# Nanobody mutations at the surface of a cupin domain

The target is a cupin domain-containing protein from Pseudomonadota, and the sequence used may be one domain of it. Its binding site consists largely of β-strands, with adjoining loops, and mixes exposed hydrophobic side chains with charged ones. All structures and changes in binding described here come from computation, not experiment.

Target sequence: FQVKRIVVNPGEQLSLQMHHHRAEHWVVVRGTAQVRCGEDLFLLSENESTYIPIGTVHRLGNPGKTPLEIIEVQSGAYLGEDDIVRLEDNYGRPL

Starting nanobody (VHH) sequence: QVQLVESGGGLVQPGGSLRLSCAASGFTISKTSMGWYRQAPGKQRELVARFIRDYFADYADSVKGRFTISGDNAKNTVYLQMNSLKPEDTAVYYCNAREYINLFPITYYDYWGQGTQVTVSS

Predicted structure:
């Protein structure tokens, strides 16, 4: 597995992406996340967590006015950096 | 008791515009994940747009740049502004409220309106 600390600036979001071989667990340690997971869209508050299944389109965003910080745990058969499909950039433009 | 009532559908020429409305009662839209879905004959119901509060909205690729989801919290009403309509947009459009029960794993209950027909034809 791999563990990452991700910080998202206020009003920003990451690219819309999918992974073929890994799942992700997200825990919010500071701030509030807006999470897209497939067709779901919800808020994740401090100390809440969610699970992103393998092959599911997802995006992490920070709609708040303070920094968002999460811990991401990646697990699966393959965790290489090339296992990513980016569907939209950080601004929602198709790739 | 949750109710969702859509209005604003109709017949429009290609390139035209429509605005759909979804009047909600029994809950507050500003605290709920709200969406628009559509179902064309013989096809599965598909997500068109979803948002929560006035934060980032999600759109299907086929409508991005043409459709805009928005809300009016004072009227407890969600809108779908549809511009540059194409024959492929012909469908019954449904308002959705998705209530999340758990976030790990994600589980939810969907509330649906009755639907409003949109027909785009020359």
């Amino acid at each position: 597995f791999q563990v990452k600390r991700i910080v998202v600036n206020p009003g920003e979001q990451l690219s819309l992406q999918m992974h073929h071989h890994r799942a992700e667990h997200w825990v919010v340690v500071r701030g509030t996340a807006q999470v897209r997971c497939g067709e779901d869209l919800f808020l994740l508050s401090e100390n809440e967590s969610t699970y992103i299944p393998i092959g599911t389109v997802h995006r992490l965003g920070n709609p708040g006015k303070t920094p968002l910080e999460i811990i991401e745990v990646q697990s699966g058969a393959y965790l290489g950096e090339d296992d990513i499909v980016r569907l939209e950039d950080n601004y929602g433009r198709p790739l | 008791q949750v109710q969702l009532v859509e209005s604003g559908g109709g017949l429009v020429q290609p390139g035209g515009s429509l605005r759909l409305s979804c009047a909600a009662s029994g809950f507050t839209i500003s605290k709920t994940s709200m969406g628009w879905y559509r179902q064309a004959p013989g096809k599965q119901r598909e997500l068109v747009a979803r948002f929560i509060r006035d934060y980032f909205a999600d759109y299907a690729d086929s409508v991005k740049g043409r459709f805009t989801i928005s809300g009016d919290n004072a009227k407890n009403t969600v809108y779908l502004q549809m511009n540059s309509l194409k024959p492929e947009d012909t469908a019954v459009y449904y308002c959705n409220a998705r209530e999340y029960i758990n976030l790990f794993p994600i589980t939810y209950y969907d509330y649906w309106g009755q639907g409003t027909q949109v027909t785009v034809s020359s």

Residues are numbered sequentially along each chain, without an antibody numbering scheme. Initially, the nanobody's CDR2 lies over target Gln34, Arg36 and Pro63, while CDR3 reaches from Asp40 and Phe42 to Tyr51. Each mutant is built on and compared with the template, the best design so far. Mutations always refer to the nanobody.

## Y55T and D58E

With these two CDR2 mutations, the modelled interface improves. Tyr55 rests against target Leu43 and Pro63; the smaller threonine keeps Pro63 and hydrogen-bonds to Gln34. Glu58 retains the aspartate's salt bridge to target Arg36 and adds another to Arg59, although it also approaches the like-charged Glu88. Its extra methylene plausibly lets one carboxylate serve both arginines. Neither mutation is tested alone, and both enter the template.

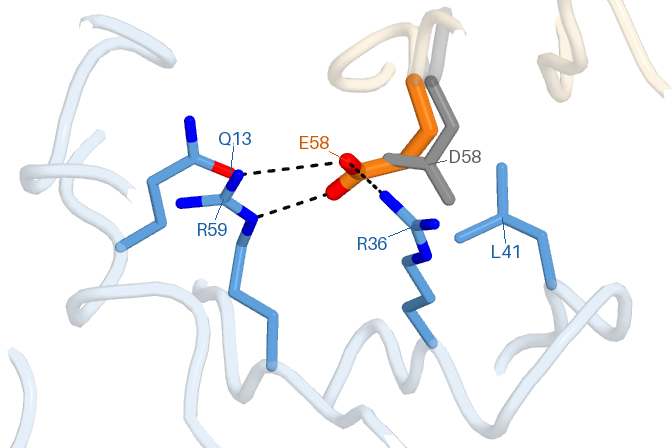
D58E beside target Gln13, Arg36, Leu41 and Arg59, with the old side chain gray, the new one orange and target residues blue. These views use one predicted model apiece and draw its polar contacts as dashes; a bond that most other predictions lack is treated as absent in the text.

## S33G and Y59V

This mutant scores far below the template. In CDR1, glycine removes the hydrogen bond from Ser33 to the target's Leu41 backbone. Tyr59 in CDR2 only grazes target Arg36 and Glu88, and valine makes no lasting contact. The missing bond may be responsible, but so may altered support for the loops.

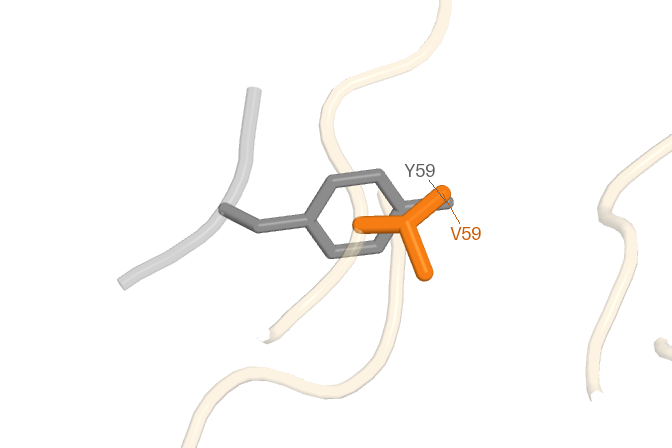
Y59V, with no target residue near enough to be drawn.

## R53I and T55V

The prediction is essentially unchanged by this CDR2 pair, so the template stays. Neither arginine nor isoleucine at 53 steadily touches the target. Valine matches Thr55 in shape and still meets target Pro63, but cannot hydrogen-bond to Gln34, suggesting that this bond is dispensable here. Nanobody Phe56 meanwhile trades target Gly11, Glu12 and Gln13 for Val35 and Leu41.

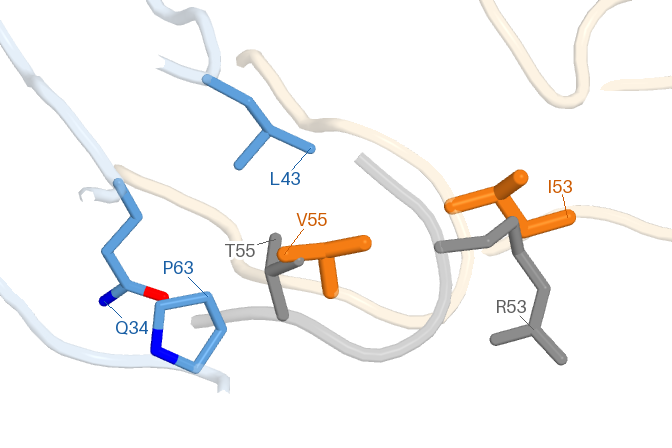
T55V and R53I with target Gln34, Leu43 and Pro63.

## T55I and F56R

These CDR2 mutations are predicted to destabilize the complex severely, and no reliable binding arrangement emerges. In the template, Phe56 nestles between the target's Gly11–Gln13 and Asn62–Pro63 loops, with a backbone hydrogen bond to Gln34. A flexible, charged arginine probably replaces that flat ring poorly, especially near target Arg59. Isoleucine also removes the Thr55 hydroxyl and adds bulk.

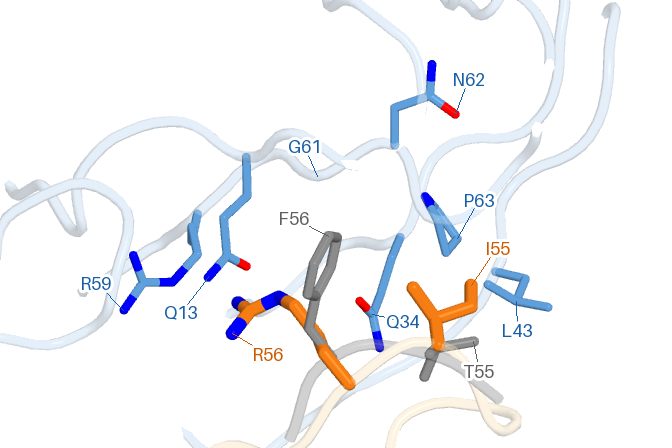
F56R and T55I overlaid on the template's pose, near target Gln13, Gln34, Arg59 and Pro63.

## F56H and Y108F

The mutant comes out far behind in the prediction, with no dependable placement on the target. Histidine keeps a ring at 56, but a smaller, more polar one. Tyr108 in CDR3 only brushes target Asp40 and loses just its hydroxyl, making position 56 the likelier cause.

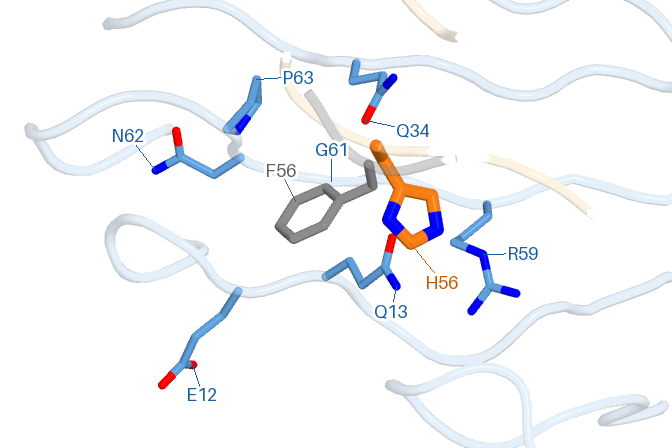
F56H superimposed on the template's pose, among target Glu12, Gln13, Gln34 and Pro63.

## Y100K and F104L

The modelled interface deteriorates sharply with these CDR3 mutations. Tyr100 lies along target Asp40, Leu41 and Phe42, hydrogen-bonding to Asp40 and the Leu41 backbone. Lysine manages only a hydrogen bond to the Leu43 backbone. Leu104 gives up the phenylalanine's contacts with target His25, Thr50 and Tyr51 and merely skims Ser49. Between them, nanobody Leu103 loses its backbone bond to Thr50, suggesting that the whole loop loosens.

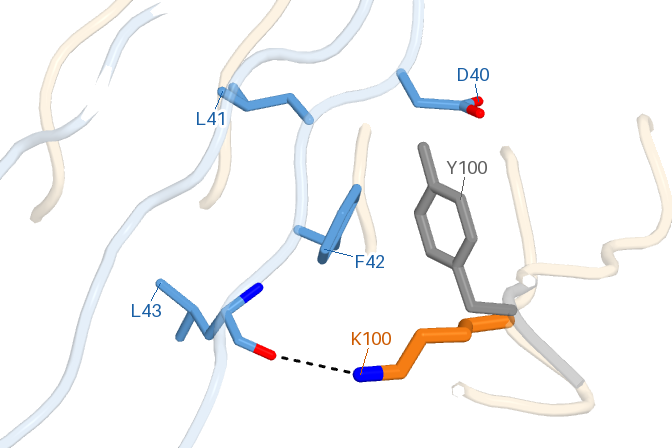
Y100K alongside target Asp40, Leu41, Phe42 and Leu43.

## E58V and R98N

This pair is predicted to bind much worse, and the model cannot place the nanobody with confidence. Valine cannot form the salt bridges from Glu58 to target Arg36 and Arg59, nor asparagine the one from CDR3's Arg98 to Asp40. Losing charge pairing in both loops is a likely explanation.

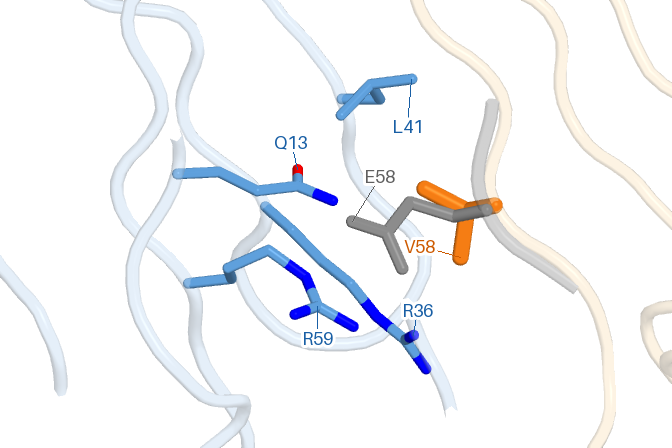
E58V laid onto the template's pose, facing target Arg36, Leu41 and Arg59.

## I52S and E58L

Together these CDR2 mutations score well below the template, by a large margin. Ile52 covers the target's hydrophobic Phe42 and Leu43, whereas the small, polar serine touches Leu41 instead. Leu58 still leans on target Arg36 but has no charge to offer either arginine. Both nonpolar packing and salt bridges are lost, and either could matter.

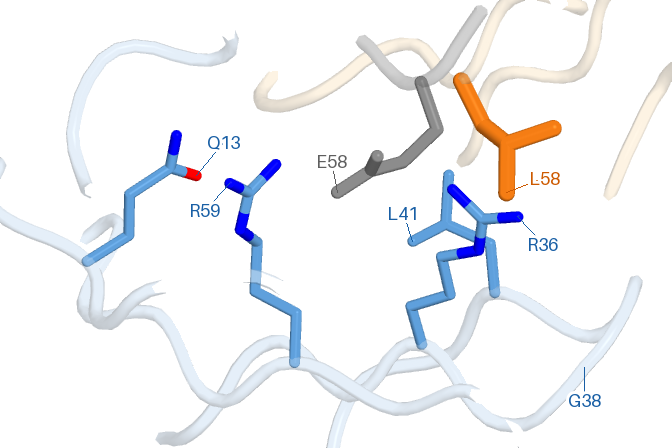
E58L with target Arg36, Gly38, Leu41 and Arg59.

## I52Y and E58W

The mutant comes out behind in the prediction. Tyr52 preserves contact with target Phe42 and Leu43. Trp58 lies against Arg36 and hydrogen-bonds to the Gly38 backbone, which apparently does not make up for the salt bridges. Nanobody Phe56 also loses target Glu12, Asn62 and Pro63, as though the larger side chains displace CDR2.

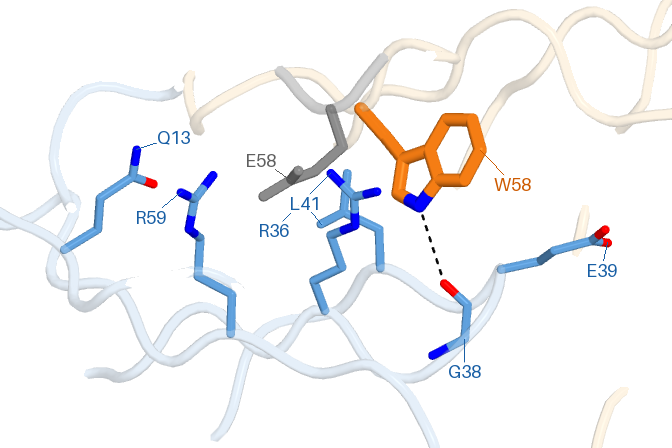
E58W next to target Arg36, Gly38, Leu41 and Arg59.

## Y59I and R98P

These mutations are predicted to destabilize the complex greatly, leaving its geometry uncertain. Proline removes the Arg98 salt bridge to target Asp40 and may distort the base of CDR3. Isoleucine replaces the peripheral Tyr59, whose slight target contacts would explain little, although its ring might support the nanobody itself.

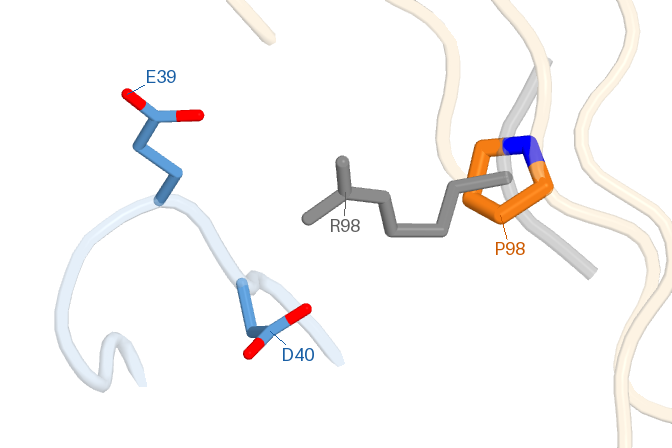
R98P placed on the template's pose, by target Glu39 and Asp40.

## E58Y and F104E

Predicted binding is far worse, and no trustworthy complex is obtained. Tyr58 lacks the charge that suits the target's arginine pair. Glu104 puts a carboxylate where a phenyl ring meets target His25, Thr50 and Tyr51, with no evident salt-bridge partner.

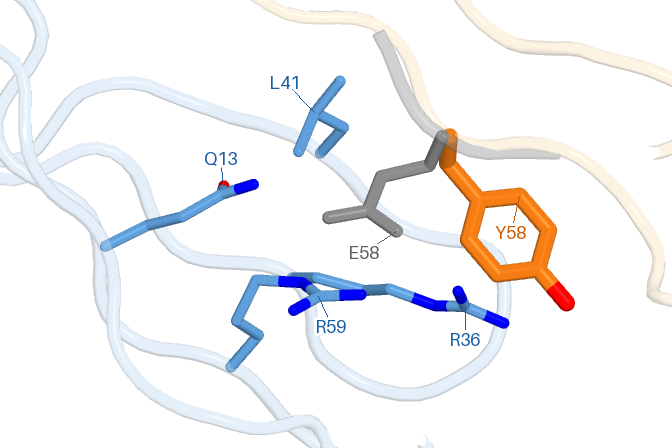
E58Y overlaid on the template's pose, near target Arg36, Leu41 and Arg59.

## D54Y and E58Y

The modelled interface again deteriorates greatly. Position 54 in CDR2 stays marginal, with aspartate brushing target Pro63 and tyrosine brushing Gln34 too. Tyr58 contacts only Arg36, and framework Tyr37 loses its hydrogen bond to target Glu39. Since position 54 offers so little contact, the missing carboxylate at 58 is the more plausible cause.

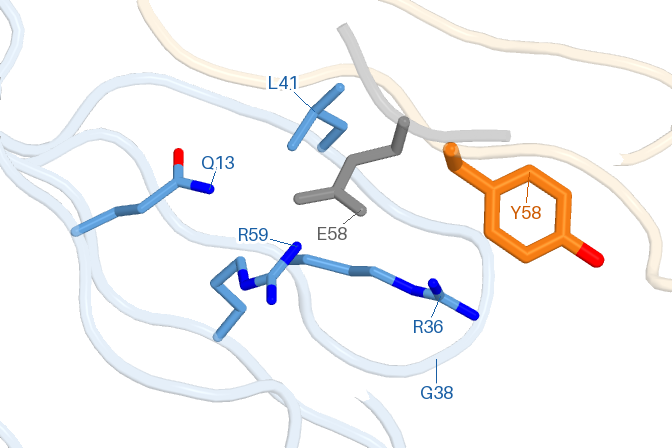
E58Y beside target Arg36, Gly38, Leu41 and Arg59.

## F56Q and L103V

This mutant scores far below the template. Gln56 keeps the backbone hydrogen bond to target Gln34 but none of the ring's packing. In CDR3, Val103 reproduces the leucine's contacts with target Phe42 and Leu44 and its backbone bond to Thr50. The contacts therefore point to position 56, where the backbone bond alone seems insufficient.

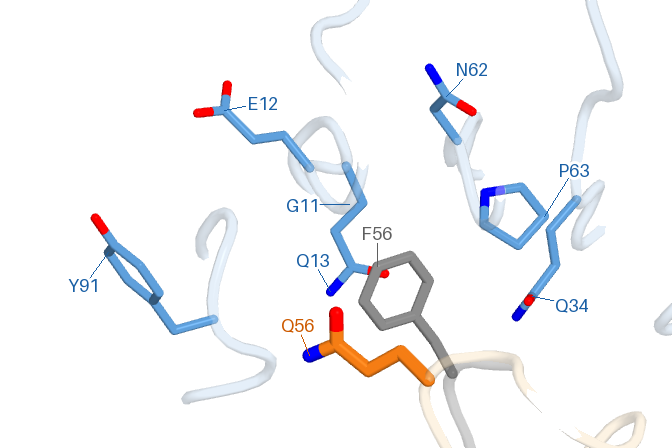
F56Q among target Gly11, Glu12, Gln13, Gln34, Asn62 and Pro63.

## F56M and L103N

The pair is predicted to bind worse. Met56 keeps the Gln34 backbone bond and touches target Gln13 and Gly61, so a flexible hydrophobic chain appears to replace the ring only partly. The polar Asn103 retains target Leu44 and the Thr50 bond but loses Phe42.

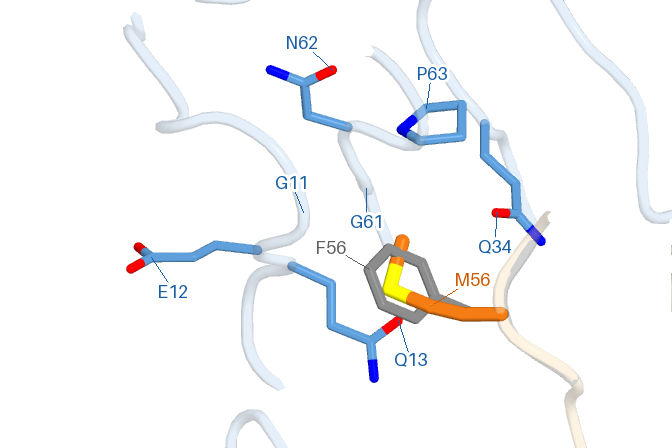
F56M with target Gln13, Gln34, Gly61 and Pro63.

## L103Y and F104R

These CDR3 mutations come out ahead in the prediction. Tyr103 keeps the leucine's contacts with target Phe42, Leu44 and the Thr50 backbone, perhaps covering the hydrophobic pair more fully. Arg104 gives up the phenylalanine's packing against Thr50 and Tyr51 but stays against His25, hydrogen-bonding to it and to the Thr50 backbone. Long reach combined with hydrogen-bond donors may suit this spot. The two contributions cannot be separated, and both mutations join the template.

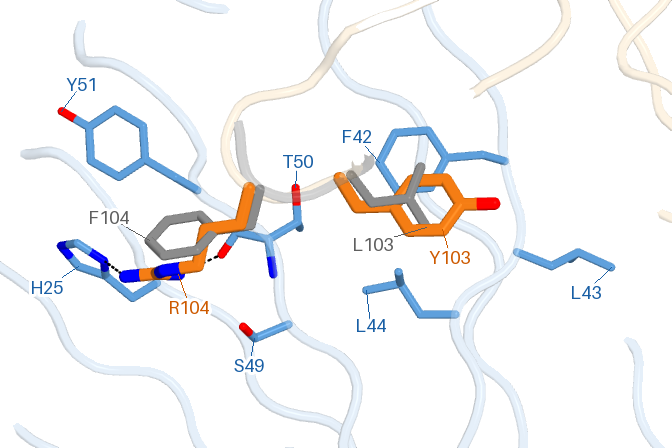
L103Y and F104R with target His25, Phe42, Leu44, Thr50 and Tyr51.

## I52F and Y103H

The mutant scores far below the updated template. Phe52 touches target Leu43 but loses Phe42. His103 keeps the tyrosine's partners, though its smaller, polar ring may suit them less well. These modest contact changes do not explain so large a drop.

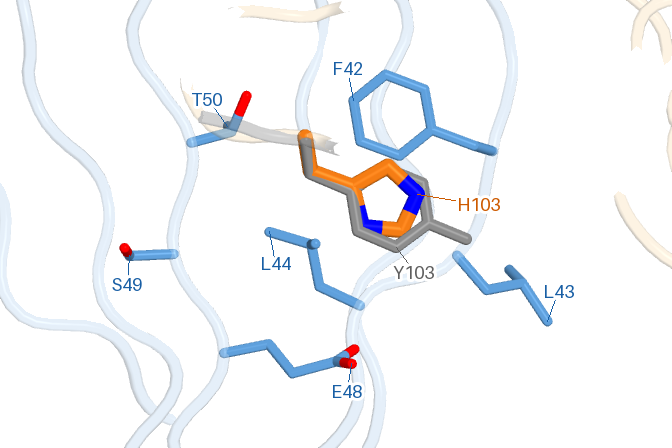
Y103H near target Phe42, Leu44 and Thr50.

## The final design

The best design carries Y55T, D58E, L103Y and F104R. It is predicted to bind better than the starting nanobody, with a confidently modelled interface.

Final sequence: QVQLVESGGGLVQPGGSLRLSCAASGFTISKTSMGWYRQAPGKQRELVARFIRDTFAEYADSVKGRFTISGDNAKNTVYLQMNSLKPEDTAVYYCNAREYINYRPITYYDYWGQGTQVTVSS

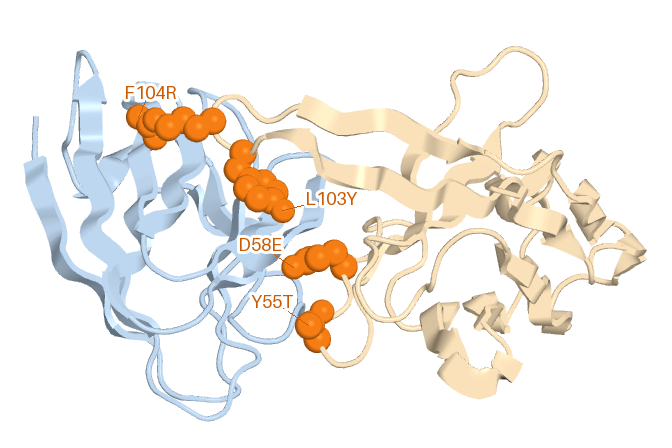
The final complex, with the target pale blue, the nanobody pale orange and side chains that differ from the start as orange spheres.

## What the predictions favor

Because every mutant pairs two mutations, preferences at single positions remain inferences. In CDR2, the predictions favor glutamate at 58 to bridge target Arg36 and Arg59, phenylalanine at 56 between the two target loops, and isoleucine at 52 over Phe42 and Leu43. Position 55 accepts a compact threonine or valine.

In CDR3, they favor Arg98 opposite target Asp40, Tyr100 along Asp40–Phe42, a sizeable, largely hydrophobic residue such as tyrosine at 103, and arginine at 104 to donate hydrogen bonds to His25 and Thr50. Ser33 in CDR1, which bonds to the target's Leu41 backbone, is worth keeping, as is Tyr59 in CDR2.

The predictions argue against uncharged residues at 58 or 98, polar or flexible replacements for Phe56, lysine at 100, small polar residues at 52 or 103, aromatic bulk at 52, and leucine or glutamate at 104.